# Side-chain replacements in an antibody Fv against a bacterial dodecin domain

The target is a bacterial dodecin domain-containing protein, and the sequence used may represent only one domain of it.

Target sequence: MTLLKSIEVVAESDQSWEDAARRGIRIASQTIRNIRSMSVTDFEAVVDGDEIRLFRVHAKIAFAREPMDDGVAR

The site comprises a strand near the N-terminus, one face of an adjacent helix and parts of neighbouring strands. The binder is an antibody Fv with a heavy chain (HC) and a light chain (LC).

Starting design: VH: EVQLVESGGGVVQPGGSLRLSCAVSGFTISSYFMHWVRQAPGKGLDWVSLIRGGGGKTYYADSVKGRFTISRDSSKNSLYLQMNSLRTEDTALYYCAKDNSPIAYVTINTGLIWGQGTMVTVSS VL: DIQMTQSPSSLSASVGDRVTITCRASQSISYNLNWYQQKPGKAPKLLIYVADILESGVPSRFSGSGSGTDFTLTISSLQPEDFATYYCQQWSQLPLTFGPGTKVDIK

Here is the predicted structure of the unmutated complex.
């Protein structure tokens, strides 16, 4: 059984909340291995005049610790 | 190899101004979040400001907001901190620091890589 | 703002001792925590990120644990070069905040 850990992130996009979430995962994967899921806790829109300027998501990204290699190789 | 070299520190009177510089090598400065962090003599670490990669949006600690301006020049691969209306409480060693967060629109900080600092002393 | 506290503020220990330093956040920060080592006269150096991931080149006697509000840095067998001040730092939200530091003296 894989134990999941999480980090909290804020991701933004000028396109959509979906794009913001995709950016969040792509960037996190550059430094965090074994990402399993993202749970979005809040959607925000930054408004300027009558238009949305930025789409912002607050999310938790879940990832797994390297199985057996890290916990045993010590 | 990542290197950060701060300069521009000195002794100034309260109300004075200084401009700190940080020359970086081993990475493109506009590709990462960049920070200033300070440490008063014998005290702990105090985050001052950051500038995001890409578009360069800036953020400041409340204690310096309105007085300090962080900026960068990508052609010189350098980070700056313009400090105005200096107070004795601003006396500290000022570190330039590289964030591991890329220029994307995501707040991930998997550590800071620090320069050696430049000393700012604000005294009468 | 997220307030970070550390315990103890200082300690003295012998070479070979197991040393434990704790860090507490005023609200949950999940795994959004880094540990730094600062030797006298030197810049801080990253030891651990994401609460328990060891930075490349850091000796394996250093380890991190915890999540949420309570975090621990452990040095399994203290060495003379581990004389330093240790800081935790949260990155769940701005402003970034550091713990006040734990000074480790070698006796």
């Amino acid at each position: 059984m894989t134990l999941l850990k999480s980090i909290e992130v804020v991701a933004e996009s000028d396109q959509s909340w979906e794009d913001a979430a995709r950016r969040g995962i792509r960037i996190a994967s550059q430094t965090i291995r074994n990402i399993r899921s993202m749970s979005v806790t809040d959607f925000e829109a930054v408004v300027d005049g009558d238009e949305i300027r930025l789409f912002r998501v607050h999310a938790k990204i879940a990832f797994a610790r390297e199985p057996m290699d890290d916990g045993v190789a010590r | 190899e990542v290197q950060l070299v701060e300069s521009g520190g000195g002794v100034v009177q309260p109300g004075g101004s200084l401009r700190l510089s940080c020359a970086v090598s081993g990475f493109t400065i506009s590709s990462y979040f960049m920070h200033w962090v300070r440490q008063a003599p014998g005290k702990g670490l105090d985050w001052v400001s950051l500038i995001r990669g890409g578009g360069g949006k800036t953020y400041y600690a409340d204690s310096v907001k309105g007085r300090f301006t962080i900026s960068r020049d990508s052609s010189k691969n350098s980070l700056y901190l313009q400090m105005n209306s200096l107070r004795t409480e601003d006396t500290a060693l000022y570190y330039c620091a590289k964030d591991n967060s890329p220029i994307a629109y995501v707040t991930i900080n998997t550590g800071l890589i620090w320069g050696q600092g430049t000393m700012v002393t604000v005294s009468s | 703002d997220i307030q970070m506290t550390q315990s103890p503020s200082s300690l003295s220990a012998s070479v070979g001792d197991r040393v434990t330093i704790t860090c507490r956040a005023s609200q949950s920060i999940s795994y959004n925590l880094n540990w730094y080592q600062q030797k006298p006269g030197k810049a801080p150096k990253l030891l651990i990120y994401v609460a328990d991931i060891l930075e490349s080149g850091v000796p394996s006697r250093f380890s991190g644990s915890g999540s949420g509000t309570d975090f621990t840095l452990t040095i399994s067998s203290l060495q003379p070069e581990d004389f330093a001040t240790y800081y935790c730092q949260q990155w769940s939200q701005l402003p970034l905040t550091f713990g006040p530091g734990t000074k480790v003296d070698i006796k």

Numbering is sequential along each chain rather than by an antibody scheme, and residues without an HC or LC label belong to the target. Initially, CDR-H3 pairs with the strand at Val10 and Glu12 and rests on the helix around Ile27. CDR-H2 also reaches Glu12, while the LC covers Lys5 to Glu8 and Phe63.

All structures and effects described here come from computational prediction rather than measurement. Each step makes one or more replacements in the incumbent, the best design so far.

## 1. LC position 32

The replacement is LC asparagine 32 to tyrosine. The asparagine, in CDR-L1, lies against Ile7 and Glu8 and hydrogen-bonds to the Glu8 backbone. If tyrosine is introduced, binding is predicted to weaken, so the starting design stays. The variant cannot be placed reliably on the target, possibly because the ring is too large for the space.

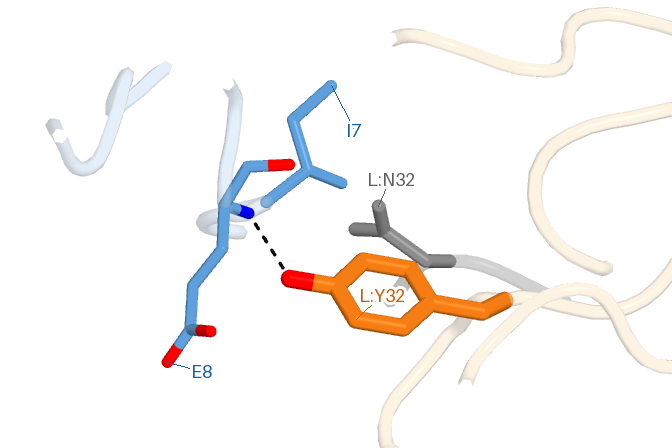
LC asparagine 32 to tyrosine near Ile7 and Glu8, with the old side chain gray, the new one orange and target residues blue. The close-ups each come from a single predicted structure, whose polar contacts are dashed; the text goes by what most predictions agree on, which may be fewer bonds.

## 2. LC position 31

This step changes LC tyrosine 31 to serine. The tyrosine rests on Lys5 and Ser6, and its backbone pairs with that of Ser6. What the replacement does to predicted binding is improve it, and the variant becomes the incumbent. Serine keeps the pairing and adds a hydrogen bond to the Ser6 backbone, while LC Val50 gains contact with Ile7. A short hydroxyl side chain probably suits this exposed backbone better than a ring.

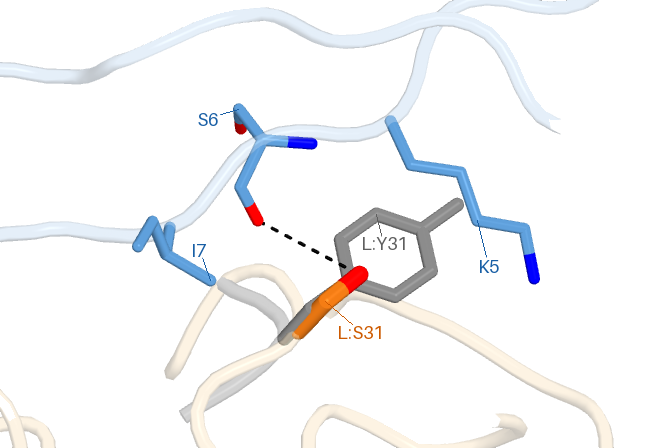
LC tyrosine 31 to serine, with Lys5, Ser6 and Ile7.

## 3. HC position 105

Changing HC tyrosine 105 to asparagine alters a CDR-H3 residue that contacts Arg23 and pairs with the Glu12 backbone. Relative to the incumbent, modelled binding persists about unchanged, and the replacement is not kept. The pairing survives, side-chain contact shifts to Glu12, and HC Ala104 meets Ile27. The backbone may matter more here than the ring.

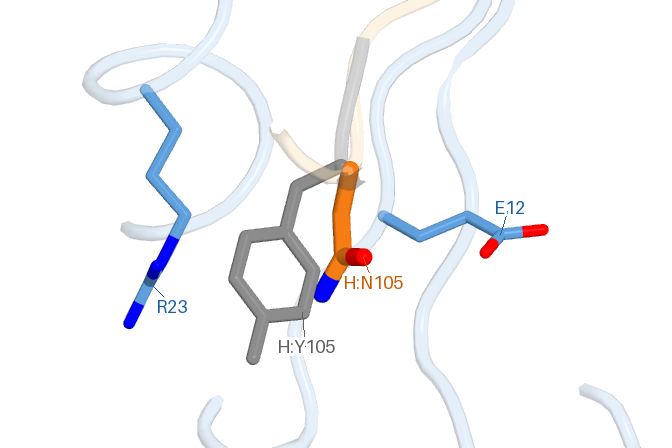
HC tyrosine 105 to asparagine, with Glu12 and Arg23.

## 4. LC position 32

LC asparagine 32 to tyrosine is now made beside LC Ser31, again removing the amide that engages Ile7 and Glu8. The computed outcome is strongly negative for binding, and the incumbent stands. No dependable binding arrangement emerges, suggesting that a smaller neighbour does not make room for the ring.

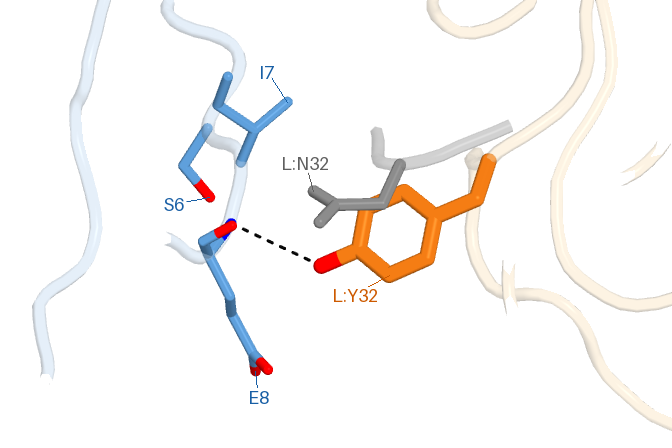
LC asparagine 32 to tyrosine, with Ser6, Ile7 and Glu8.

## 5. HC positions 57 and 103

This step combines HC lysine 57 to arginine, in CDR-H2, with HC isoleucine 103 to serine, in CDR-H3. The lysine has no stable target contact, and the isoleucine only grazes Ile27. If we introduce both, we see much tighter predicted binding, and both are carried forward.

The arginine forms a salt bridge with Glu12, although it also approaches the like charge of Arg56. The serine settles against Ile27, and Ile7 exchanges its contact with LC Val50 for one with HC Ile108. Charge pairing, a closer loop fit or both could explain the gain, since neither replacement is tested alone.

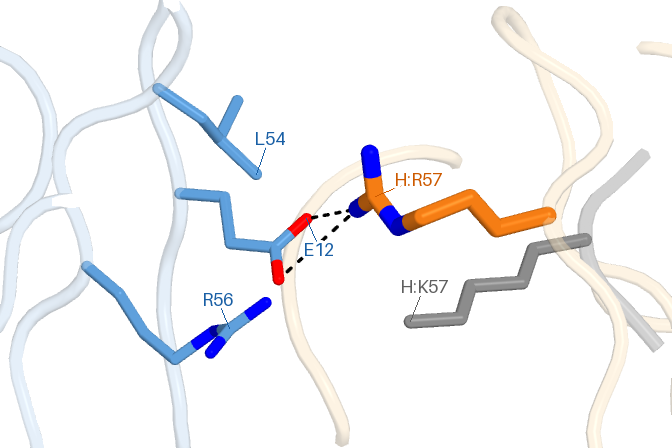
HC lysine 57 to arginine, with Glu12, Leu54 and Arg56.

## 6. LC position 32

Here the replacement is LC asparagine 32 to lysine, at the residue that fits against Ile7 and Glu8 and bonds to the latter's backbone. If lysine is introduced, binding is expected to weaken greatly, so asparagine is retained. The modelled complex is too uncertain to assign contacts. Like tyrosine, a long charged chain probably cannot reproduce the fit of the short amide.

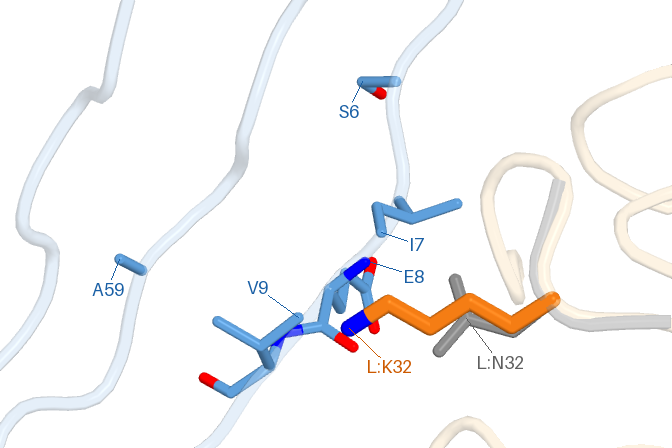
LC asparagine 32 to lysine, laid onto the earlier design's pose, with Ser6, Ile7, Glu8, Val9 and Ala59.

## 7. HC position 107

This step changes HC threonine 107 to valine. The threonine lies against Val10, pairs with it backbone to backbone and makes a further hydrogen bond to its backbone. The effect on predicted binding is to reduce it, and the incumbent remains. Only the pairing survives, and HC Ile108 loses Ile7. Because valine is similar in size, the missing hydroxyl is the likely cause.

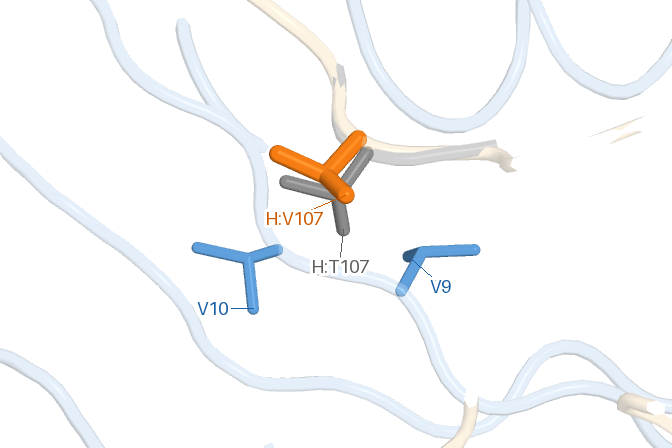
HC threonine 107 to valine, with Val9 and Val10.

## 8. LC position 52

LC aspartate 52 to proline replaces a CDR-L2 residue that forms salt bridges with Lys5 and Arg65. Relative to the incumbent, modelled binding deteriorates sharply, and the variant is set aside. Its position on the target is uncertain. Proline removes the charge that complements this basic patch and may also distort the loop.

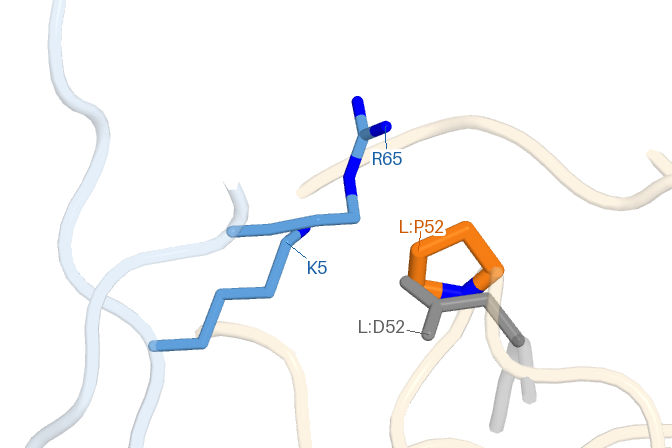
LC aspartate 52 to proline, with Lys5 and Arg65.

## 9. LC position 28

The replacement is LC serine 28 to arginine, at a CDR-L1 position that only brushes Glu8. The computed outcome is essentially flat for binding, and the incumbent is kept. Arginine makes the same marginal contact, so it probably lies too far out to exploit the acidic side chain.

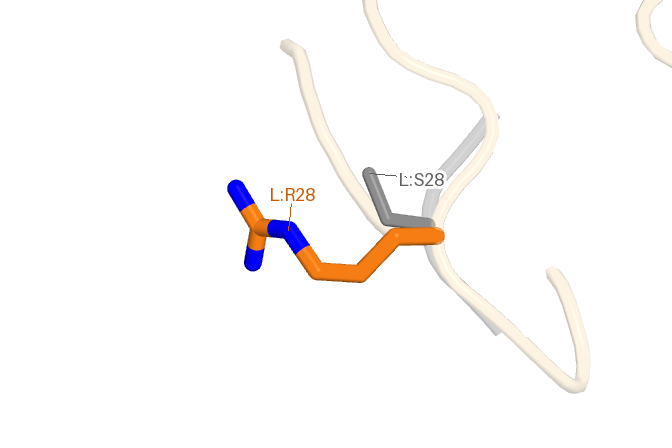
LC serine 28 to arginine, with no target residue close enough to be drawn.

## 10. LC position 31

LC serine 31 to tyrosine restores the starting residue in place of one whose backbone and hydroxyl both bond to Ser6. If we make this change, we see looser predicted binding, so serine stays. The ring regains contact with Lys5 and Ser6, but the side-chain hydrogen bond disappears. HC Ile108 also loses Ile7, and HC Thr110 loses Thr31. As in step 2, the hydrogen bond appears more valuable than aromatic packing.

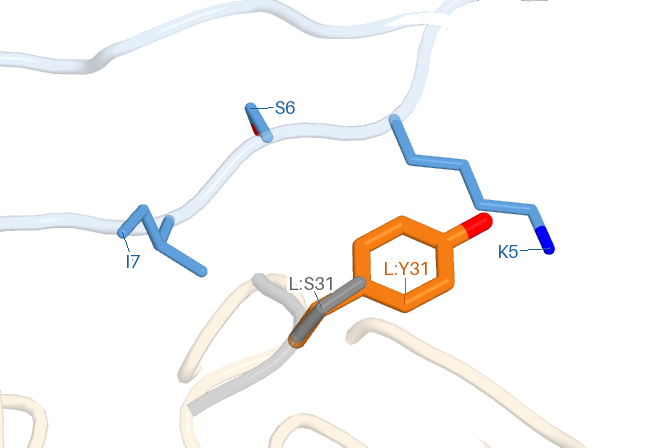
LC serine 31 to tyrosine, with Lys5, Ser6 and Ile7.

## 11. HC position 52

This step changes HC arginine 52 to tyrosine in CDR-H2, where the arginine forms a salt bridge with Glu12. If tyrosine is introduced, binding is predicted to improve, and the variant becomes the incumbent. The tyrosine both lies against Glu12 and hydrogen-bonds to it. HC Pro102 gains contact with Ile27, while HC Arg57 loses its salt bridge. A neutral ring may help by engaging Glu12 with less positive charge crowded near Arg56.

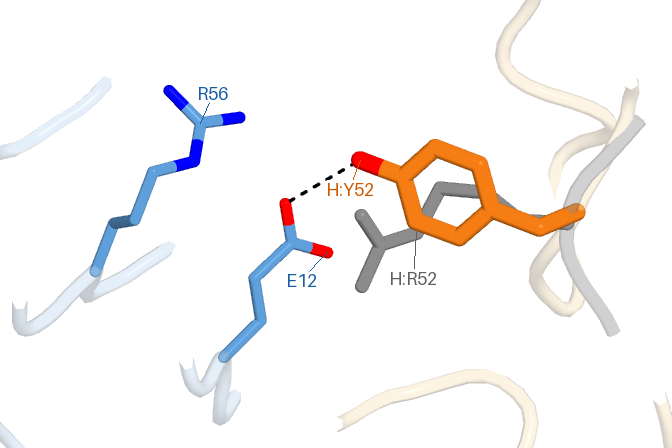
HC arginine 52 to tyrosine, with Glu12 and Arg56.

## 12. LC position 91

LC tryptophan 91 to tyrosine alters the CDR-L3 ring that rests on Ile7. What this does to modelled binding is reduce it, and tryptophan is retained. Tyrosine still reaches Ile7, and LC Tyr49 gains Thr31, but LC Asn32 loses Ile7 and HC Ile108 loses Ile27. The larger indole may support the surrounding packing better.

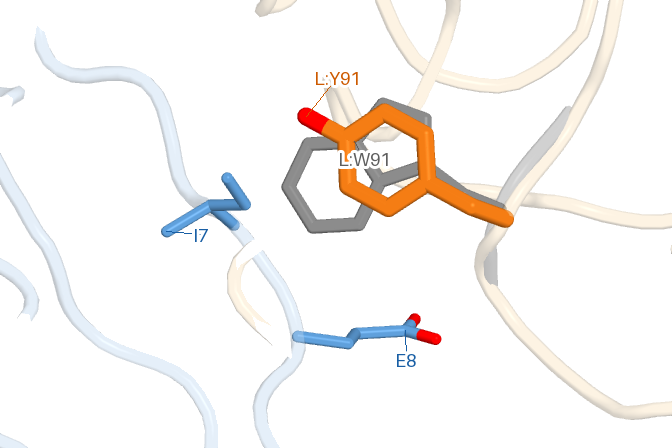
LC tryptophan 91 to tyrosine, with Ile7 and Glu8.

## 13. HC position 101 and LC position 32

HC serine 101 to leucine accompanies LC asparagine 32 to tyrosine. The serine, in CDR-H3, scarcely reaches Ile27, whereas the asparagine engages Ile7 and Glu8. Against the incumbent, predicted binding deteriorates greatly, and neither replacement is kept. No reliable complex is obtained. Steps 1 and 4 suggest that the tyrosine could account for the loss, leaving the effect of leucine unknown.

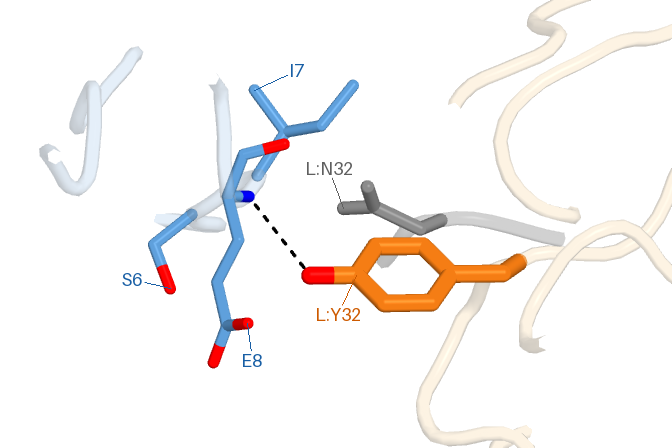
LC asparagine 32 to tyrosine, with Ser6, Ile7 and Glu8.

## 14. HC position 101 and LC position 31

This step pairs HC serine 101 to methionine with LC serine 31 to glycine. The former serine grazes Ile27, and the latter hydrogen-bonds to Ser6. The computed outcome is negative for binding, and the incumbent stands.

Methionine contacts Ile27 and Gln30, but HC Pro102 and HC Ser103 lose Ile27. Glycine keeps only the backbone pairing. Elsewhere, HC Arg57 regains its Glu12 salt bridge and LC Tyr49 meets Thr31. The missing LC hydroxyl, disturbed CDR-H3 packing or both could be responsible.

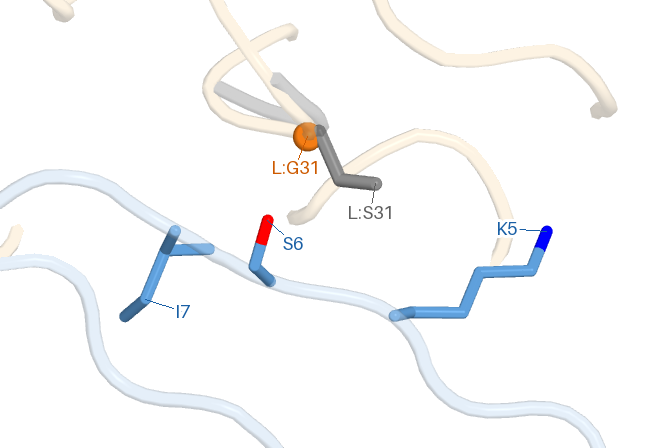
LC serine 31 to glycine, with Lys5, Ser6 and Ile7.

## 15. HC positions 52 and 107

The replacements are HC tyrosine 52 to serine and HC threonine 107 to isoleucine. The old residues touch and hydrogen-bond to Glu12 and Val10, respectively. If we introduce both, we expect looser binding, so neither is adopted. Serine makes no lasting contact, isoleucine retains only backbone pairing, and HC Pro102 loses Ile27. Glu12 gains a salt bridge with HC Arg57 and a hydrogen bond with HC Tyr59, apparently without compensating. Either replacement could contribute to the loss.

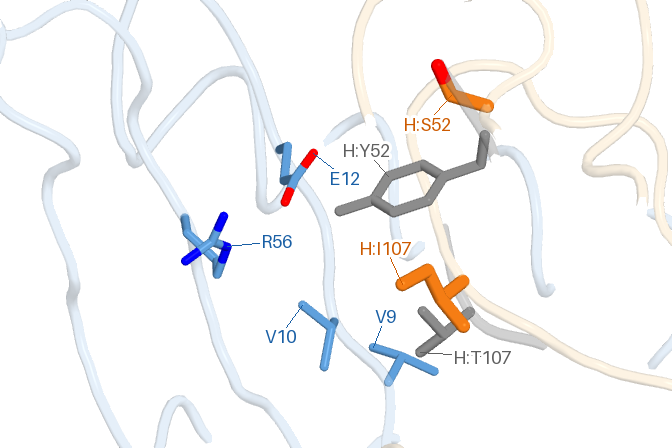
HC threonine 107 to isoleucine and HC tyrosine 52 to serine, with Val9, Val10, Glu12 and Arg56.

## 16. HC position 107 and LC position 91

HC threonine 107 to isoleucine now accompanies LC tryptophan 91 to phenylalanine. The threonine bonds to Val10, and the tryptophan rests on Ile7. If both are replaced, binding is predicted to weaken, and the incumbent remains. Both new residues touch the same partners, but the hydroxyl bond is gone and HC Ile108 loses Ile27. HC Arg57 bridges to Glu12, and LC Tyr49 contacts Thr31. Steps 7 and 12 suggest that each replacement may carry a cost.

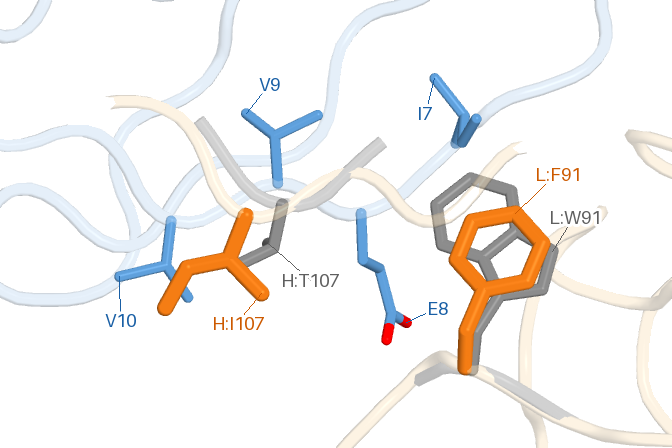
HC threonine 107 to isoleucine and LC tryptophan 91 to phenylalanine, with Ile7, Glu8, Val9 and Val10.

## 17. LC position 52

LC aspartate 52 to tyrosine replaces the acidic partner of Lys5 and Arg65. The effect on predicted binding is to reduce it, so aspartate stays. The ring lies against Phe63 and Arg65, and HC Arg57 regains its Glu12 salt bridge. The new packing seems not to repay the loss of charge pairing at the basic patch.

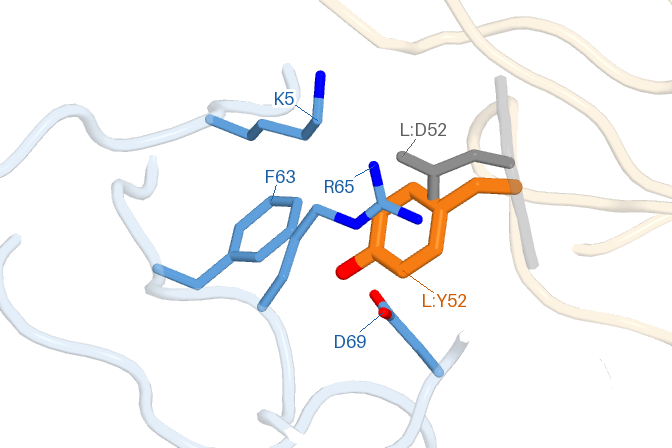
LC aspartate 52 to tyrosine, with Lys5, Phe63, Arg65 and Asp69.

## The resulting design and the target's preferences

The best design is the incumbent from step 11. It carries LC tyrosine 31 to serine, HC lysine 57 to arginine, HC isoleucine 103 to serine and HC arginine 52 to tyrosine. Its predicted binding is far better than that of the start, and its interface is modelled with confidence.

Final design: VH: EVQLVESGGGVVQPGGSLRLSCAVSGFTISSYFMHWVRQAPGKGLDWVSLIYGGGGRTYYADSVKGRFTISRDSSKNSLYLQMNSLRTEDTALYYCAKDNSPSAYVTINTGLIWGQGTMVTVSS VL: DIQMTQSPSSLSASVGDRVTITCRASQSISSNLNWYQQKPGKAPKLLIYVADILESGVPSRFSGSGSGTDFTLTISSLQPEDFATYYCQQWSQLPLTFGPGTKVDIK

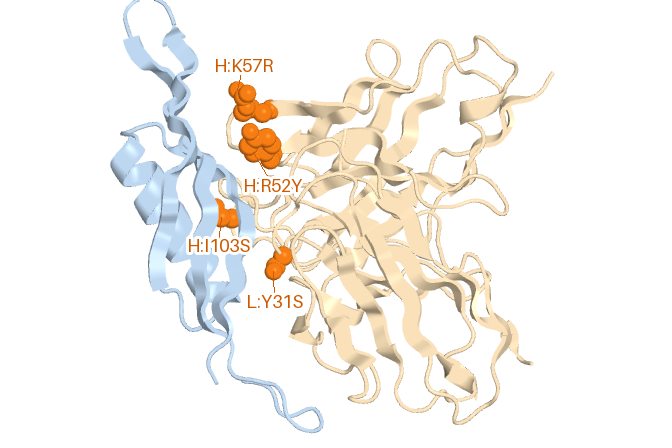
The whole final complex, with the target pale blue, the binder pale orange and side chains that differ from the start as orange spheres.

The predictions favor a binder that follows the target's backbone from Ser6 to Glu12 with short polar side chains: LC Ser31 at Ser6, LC Asn32 at Glu8 and HC Thr107 at Val10. At one end, tyrosine is preferred to arginine at HC 52, facing Glu12. At the other, acidic LC Asp52 suits Lys5 and Arg65. The large ring of LC Trp91 is favored over Ile7, while HC Arg57 and HC Ser103 are supported only as a pair.

Nonpolar HC Pro102, HC Val106 and HC Ile108 cover the helix around Ile27, and LC Ser30 and LC Ser92 hydrogen-bond to Glu8, although none of these is varied. HC 105 and LC 28 tolerate the replacements tried. The predictions argue against long or bulky residues at LC 32, tyrosine at LC 31, nonpolar residues at HC 107, a smaller ring at LC 91 and removal of the negative charge at LC 52.